Editing a minibinder against 3-oxoacyl-ACP synthase

The target is 3-oxoacyl-ACP synthase from a Cryomorphaceae bacterium.

Target sequence: MEGFKKEVVQLLQNTIDMRRGELEAEVQQLKEALLSDTKSTAGDKYETGRAMTHLELEKLSGRLNQIIQQQQTLKRIDFSSPSVNIRMGSLVKTNKGYYLIAIAFGSLSIMDKDCFVLSPASPLGNLLLGKQSGNQLQLNNETIQIEDTY

Starting binder: SNNPFKNAFMLMKRGPPVDFDVDGNVLSPMVSKDKYIITYKGKELEFSSEEEFKEKLKELLEDYYPDFEINIKI

This is the structural model for those sequences.
Amino acid sequence: MEGFKKEVVQLLQNTIDMRRGELEAEVQQLKEALLSDTKSTAGDKYETGRAMTHLELEKLSGRLNQIIQQQQTLKRIDFSSPSVNIRMGSLVKTNKGYYLIAIAFGSLSIMDKDCFVLSPASPLGNLLLGKQSGNQLQLNNETIQIEDTY
Amino acid sequence: SNNPFKNAFMLMKRGPPVDFDVDGNVLSPMVSKDKYIITYKGKELEFSSEEEFKEKLKELLEDYYPDFEINIKI
């Protein structure tokens, strides 16, 4: 399980880093397009294109800010130190699957296993905090049995 | 979009919610026996159709996760 946890954390970090790089490139490309466009005036079609580019830039900038915040959150988490009580950075094995307490980032598949990445601010993430192996909890009429923590 | 792993999020049937970060808010879709639930910004939306659930989920995710597919594991 230590190898699995390391691979999950590495995959998550690499995915976030890659997404940030891609978004930074797209944002830069749109900024350059807007600078080039300021020297030209054209009909409604050209003005509509500039408006759409500004909207897209604002959307991508929001996504970039989100991914930067996620990256910074990951950097502050201690994934290496064991803890009996579930905390930020714990990997949790349950009867419903593996859960990494870090950021809200869907699921990852590695080493033929699925791992779900949860925020402690989410319903399940919040309920898991402070629990330990052998505990159980209820969420939406589902019983979740905590089998191990790493 | 060369990802060594699939660009897909998996939802397990009759599993707990899976979390996404959408505009700084947690979006938590969940699949149960007879219904599909999306929790987002303190609101709960319920669907009895997988098609309607996937369409709504795609709508909510597409601005932040445009390259990801959503698969429901039976």
């Amino acid at each position: 399980m230590e190898g699995f946890k390391k691979e999950v954390v590495q995959l998550l970090q690499n995915t976030i880093d890659m997404r940030r790089g891609e978004l930074e490139a797209e944002v830069q490309q749109l900024k350059e397009a807007l600078l080039s466009d300021t020297k030209s005036t054209a009909g409604d079609k050209y003005e509509t294109g500039r408006a759409m580019t500004h909207l897209e830039l604002e959307k991508l900038s929001g996504r970039l800010n989100q991914i930067i915040q996620q990256q910074q959150t990951l950097k502050r988490i201690d994934f290496s130190s064991p803890s009996v009580n579930i905390r930020m950075g714990s990997l949790v094995k349950t009867n419903k699957g593996y859960y990494l307490i870090a950021i809200a980032f869907g699921s990852l598949s590695i080493m033929d296993k699925d791992c779900f990445v949860l925020s402690p601010a989410s319903p399940l993430g919040n309920l898991l905090l402070g629990k330990q192996s052998g505990n159980q909890l209820q969420l939406n009429n589902e019983t979740i049995q905590i089998e191990d923590t790493y | 979009s060369n990802n060594p792993f699939k660009n897909a999020f998996m939802l397990m049937k009759r599993g707990p919610p899976v979390d996404f970060d959408v505009d700084g808010n947690v979006l938590s879709p969940m699949v149960s026996k007879d219904k599909y639930i999306i929790t987002y910004k303190g609101k709960e939306l319920e669907f009895s159709s997988e098609e309607e659930f996937k369409e709504k989920l795609k709508e909510l995710l597409e601005d932040y996760y445009p390259d990801f597919e959503i698969n429901i594991k039976i």

Every structure and effect described here comes from a computer model's view of the interface, not from measurement.

What does D67M do? This step replaces a charged loop residue, which has no consistent contact with the target, with a hydrophobic one.

Prediction: The edit is expected to be harmful. The model cannot settle on a placement for the variant, so contacts offer no explanation. The starting sequence remains the working design.

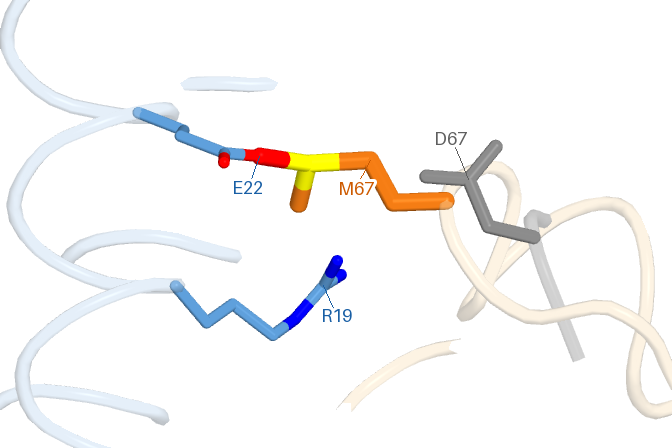
D67M is shown with the old side chain in gray, the new one in orange, and target residues R19 and E22 in blue. Dashes in these pictures mark polar contacts in a single prediction; the text follows the consensus of the predictions, so the two can differ.

What happens with D19S, in the binder's second strand? The aspartate rests against target A104 and L118 and hydrogen bonds to S122 and the backbone of S119. Its own backbone pairs with that of target F105 and G106.

Prediction: Modelled affinity is much lower, and no reliable complex emerges. Serine is shorter and uncharged, so it probably cannot reproduce the carboxylate's hydrogen bonds. D19 stays.

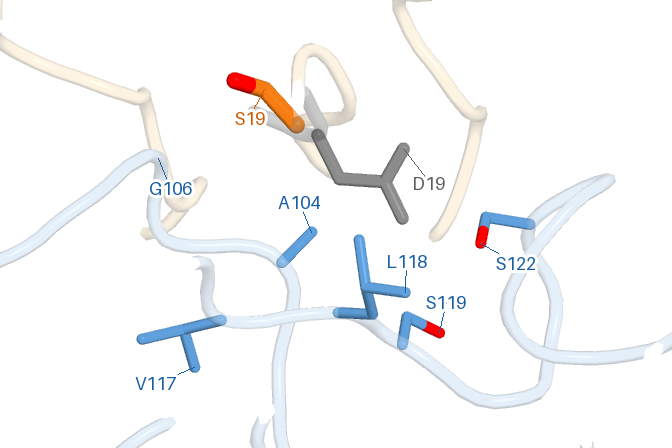
The D19S variant is laid onto the earlier pose, with target A104, G106, L118, S119 and S122.

How does P29A fare? This proline lies in the binder's third strand and has no regular partner on the target.

Prediction: The edit is expected to boost binding. Alanine has no regular partner either, but binder S32 gains a hydrogen bond to the backbone of target N140. Proline restricts the backbone and lacks an amide hydrogen, so replacing it may let the strand sit more naturally. P29A joins the working design.

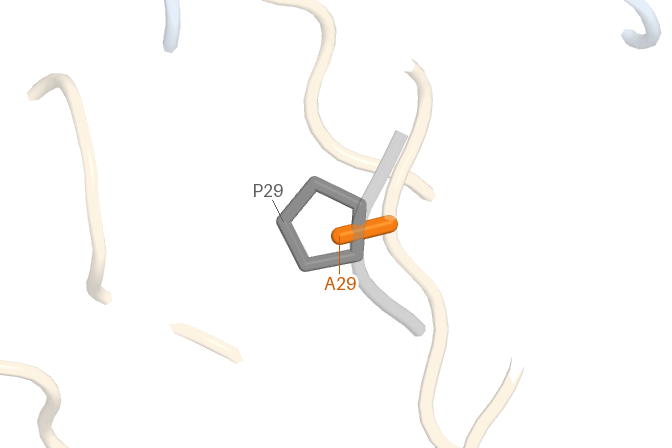
P29A is shown with no target residue close enough to draw.

Does adding a hydroxyl group through F5Y matter? The phenylalanine, in a loop near the binder's N terminus, makes no persistent target contact.

Prediction: Computed affinity is about the same. The tyrosine lies against target R19, but that contact apparently adds little. The working design keeps F5.

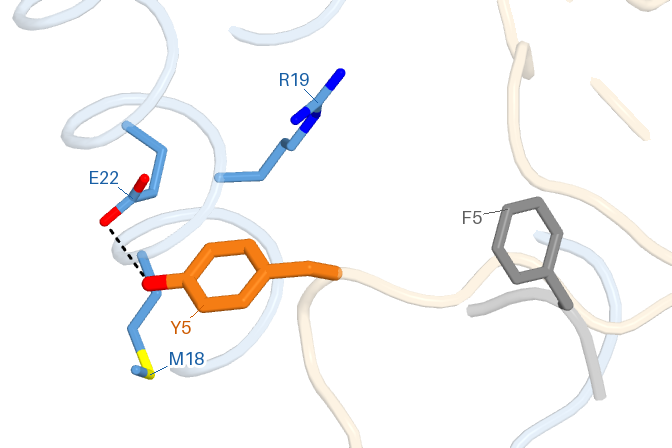
F5Y is shown with the old binder laid onto the new pose, beside target M18, R19 and E22.

What about I37L, in the binder's fourth strand? The isoleucine sits against target N140.

Prediction: The swap is modelled as harmless, with no real gain. Leucine also meets target N140, suggesting that either hydrophobic shape serves here. I37 is retained.

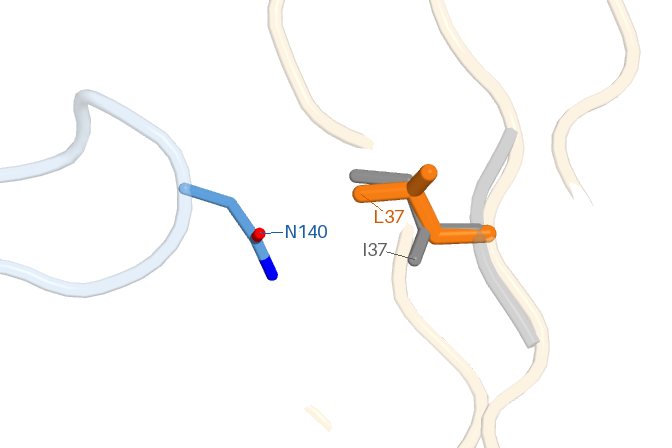
I37L is shown beside target N140.

What follows from K33L, which removes a positive charge from a binder loop? The lysine only grazes target E142.

Prediction: Expected binding is essentially unchanged. Leucine also grazes target E142, while binder R14 gains a salt bridge to that glutamate, perhaps making up for the lost charge. The edit is not carried forward.

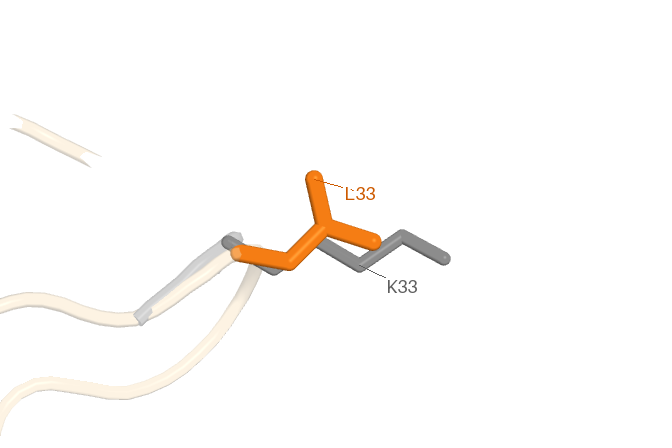
K33L is shown with no target residue within drawing range.

What does reversing a charge with D19K do? In the working design, this aspartate touches target A104 and L118, pairs with the G106 backbone, and hydrogen bonds to S122 and the S119 backbone.

Prediction: The edit is expected to diminish binding sharply, and the variant has no dependable placement. Lysine is long and its side chain donates hydrogen bonds, whereas this target loop seems to want a compact acceptor. D19 stays.

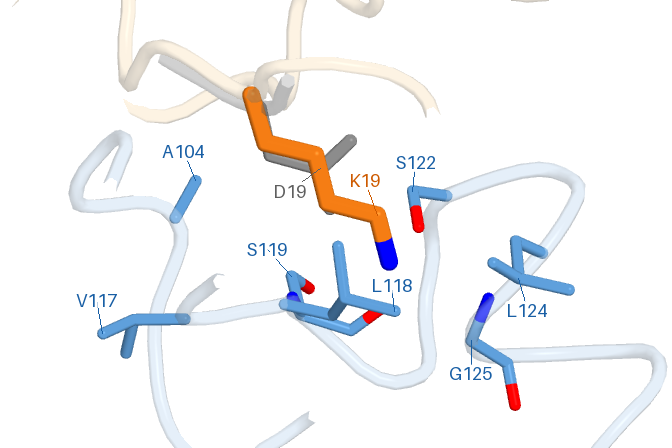
The D19K variant is laid onto the earlier pose, with target A104, L118, S119, S122 and L124.

How does the binder respond to D23V? This aspartate, in the loop between its second and third strands, just brushes target Q66.

Prediction: Computed affinity is far lower, and the binding arrangement becomes uncertain. Such a faint contact hardly explains the loss. Aspartate often suits tight turns that branched valine does not, so the cause may lie in the binder's own shape. D23 is kept.

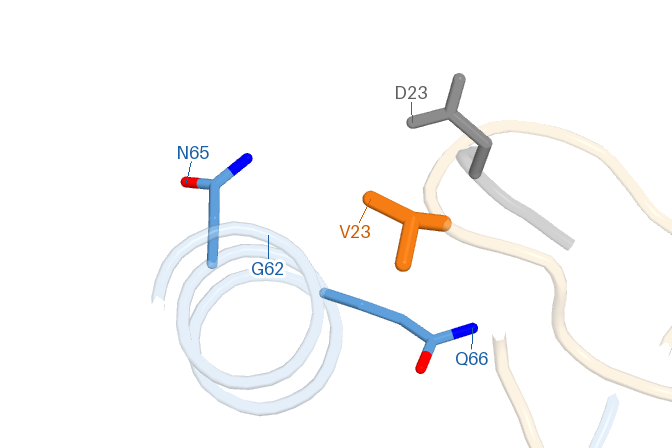
The D23V variant is laid onto the earlier pose, near target G62, N65 and Q66.

What if I37R puts a long, charged side chain in the fourth strand, where isoleucine leans on target N140?

Prediction: The edit is modelled as harmful. Arginine keeps that contact and adds a hydrogen bond to target N140, while binder D21 stops resting against target Q70. Since leucine is tolerated, the position may prefer a moderately sized hydrophobic residue, and an extra hydrogen bond is no guarantee of a gain. I37 stays.

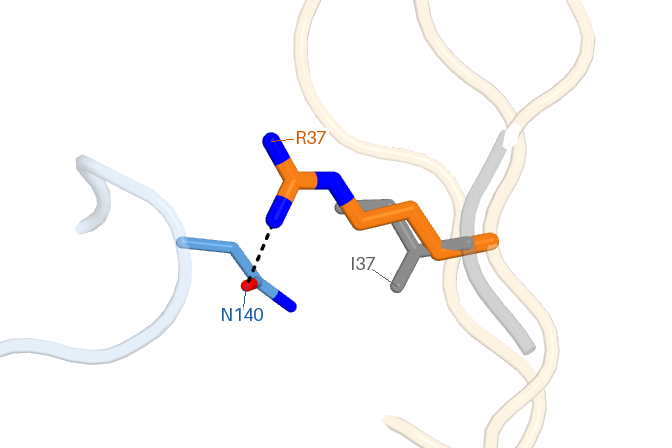
I37R is shown next to target N140.

Does it matter if K6R trades one positive residue for another? This loop lysine has no lasting contact with the target.

Prediction: Modelled affinity hardly moves. Arginine finds no lasting partner either, which likely explains the indifference. Elsewhere, binder P16 meets target K96 and binder D21 loses its packing against target Q70, so that same loss is unlikely to explain I37R alone. The working design keeps K6.

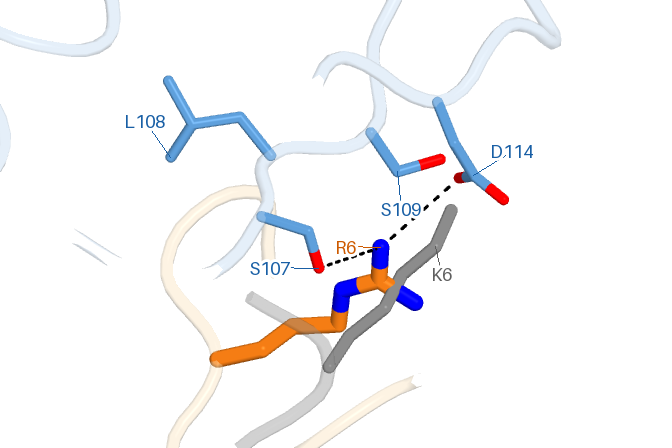
K6R is shown with the old binder laid onto the new pose, near target S107, L108, S109 and D114.

What is the effect of V22S? The valine belongs to the binder's second strand and makes only glancing contact with target Q66.

Prediction: The edit is expected to be very harmful, with no trustworthy complex to inspect. Valine favors strands and offers hydrophobic bulk that serine lacks, so it may support the strand that meets the target. V22 remains.

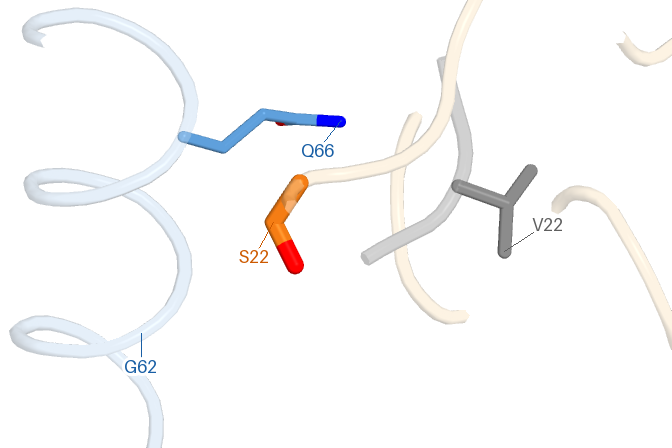
The V22S variant is laid onto the earlier pose, beside target G62 and Q66.

How does a hydrophobic residue fare in D19I? The aspartate combines packing against target A104 and L118 with hydrogen bonds to G106, S119 and S122.

Prediction: Computed affinity is much lower, and the model cannot place the binder with confidence. Isoleucine's side chain makes no hydrogen bonds. Small polar, positive and hydrophobic replacements all fare badly, which points to the carboxylate as the important feature. D19 is retained.

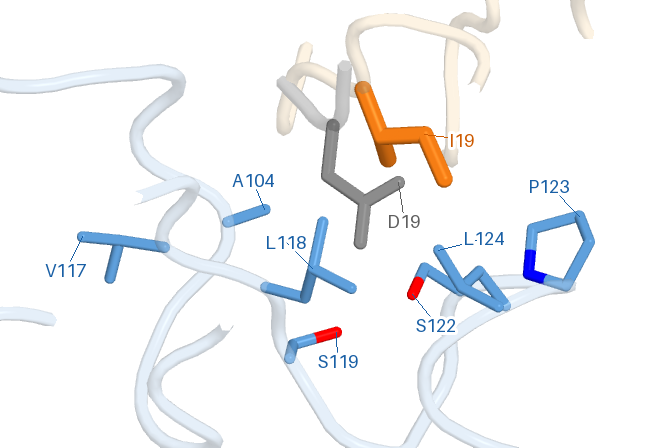
D19I is shown among target A104, L118, S119, S122 and P123.

What comes of E62K, a charge reversal in the binder's helix? The glutamate has only a marginal contact with target R63.

Prediction: The edit is expected to be helpful. Lysine has no stable target contact, and the changes appear elsewhere. Binder R14 forms a salt bridge with target E142, and the backbone of binder K33 hydrogen bonds to the same glutamate, while binder S32 loses its hydrogen bonds to target N140 and E142. That salt bridge also appears with K33L without benefit, so the reason for the gain is unclear. E62K joins P29A in the working design.

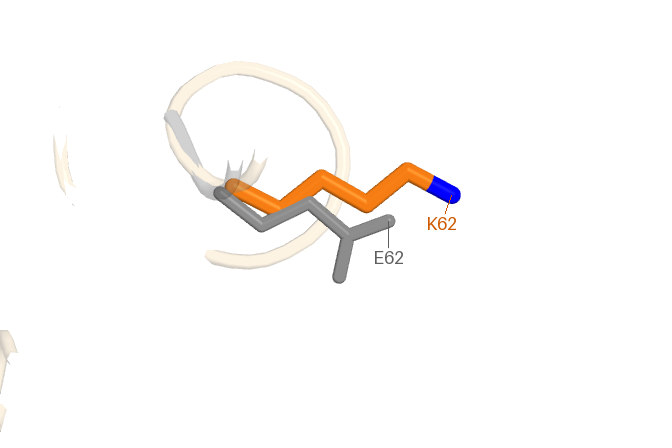
E62K is shown with no target residue near enough to include.

What does M30V do in the binder's third strand? The methionine lies across target L139, N140 and E142.

Prediction: The edit is expected to diminish binding greatly. Valine keeps only a faint touch on target N140. Binder M10, F20 and D21 gain contacts with target S107, G106 and A104, respectively, but binder D19 and V26 lose theirs with target S119, and binder S28 leaves target P123. The short, branched side chain probably lacks the necessary reach, letting the interface shift. M30 stays.

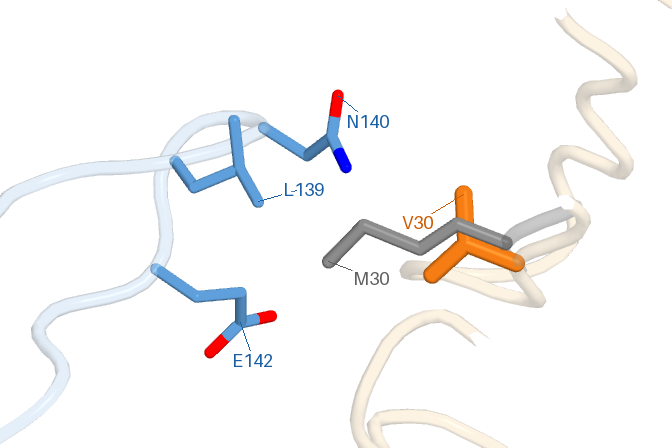
M30V is shown with target L139, N140 and E142.

And M30L, which puts leucine where methionine meets target L139, N140 and E142?

Prediction: Modelled affinity is lower, though the drop is smaller than with valine. Leucine sits against target N140 alone, binder V26 parts from target S119, and binder K33 loses its backbone hydrogen bond to target E142. The order of methionine, then leucine, then valine suggests that reach and flexibility matter here. M30 is kept.

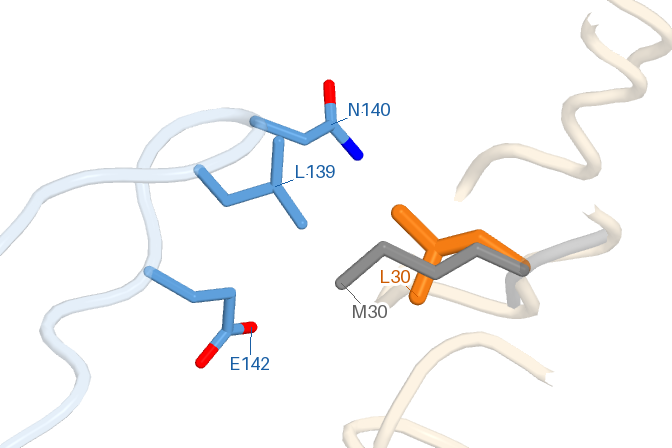
M30L is shown beside target L139, N140 and E142.

What happens when V18L lengthens a side chain in the binder's second strand? The valine rests on target G106 and F116.

Prediction: Computed affinity is much higher. Leucine has the same partners and may simply fill the space beside the glycine and the aromatic ring better, though the contacts alone do not establish this. Binder P16 gains contact with target K96, while binder P17 leaves target L139 and binder M30 leaves target E142. V18L enters the working design.

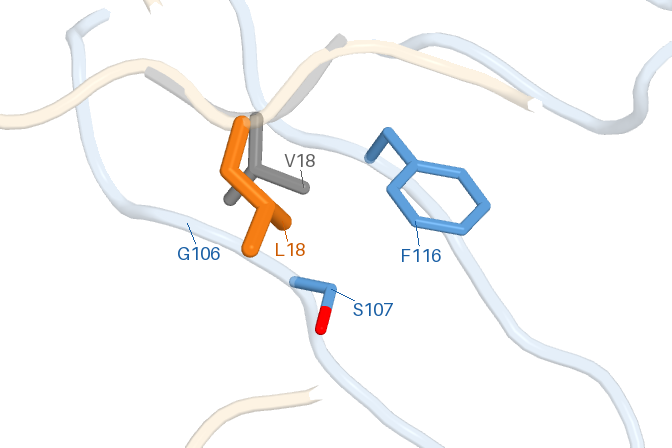
V18L is shown with target G106, S107 and F116.

The best design carries V18L, P29A and E62K. Its interface is modelled with confidence, and its predicted affinity is far higher than that of the start.

Final binder: SNNPFKNAFMLMKRGPPLDFDVDGNVLSAMVSKDKYIITYKGKELEFSSEEEFKEKLKELLKDYYPDFEINIKI

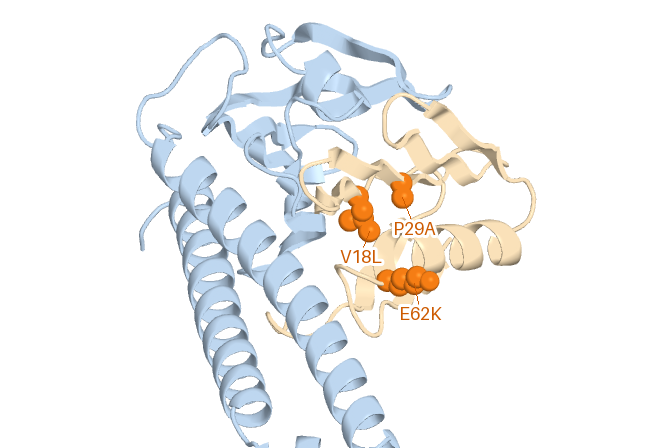
The whole final complex is shown with the target in pale blue, the binder in pale orange, and side chains that differ from the start as orange spheres.

The predictions favor a binder whose second strand pairs with the backbone of target F105 and G106. On that strand, they favor aspartate at position 19, for hydrogen bonds to target S119 and S122, and leucine over valine at position 18, against target F116. Binder position 30 does best with a long, flexible methionine reaching target L139 and N140, and binder position 37 accepts isoleucine or leucine.

Away from direct contact, the predictions prefer alanine to proline at binder position 29 and lysine to glutamate at 62. They also favor keeping binder V22, D23 and D67, however little these touch the target. The edits to avoid at the binder's interface are replacing D19, putting a shorter, branched residue at 30, and placing arginine at 37.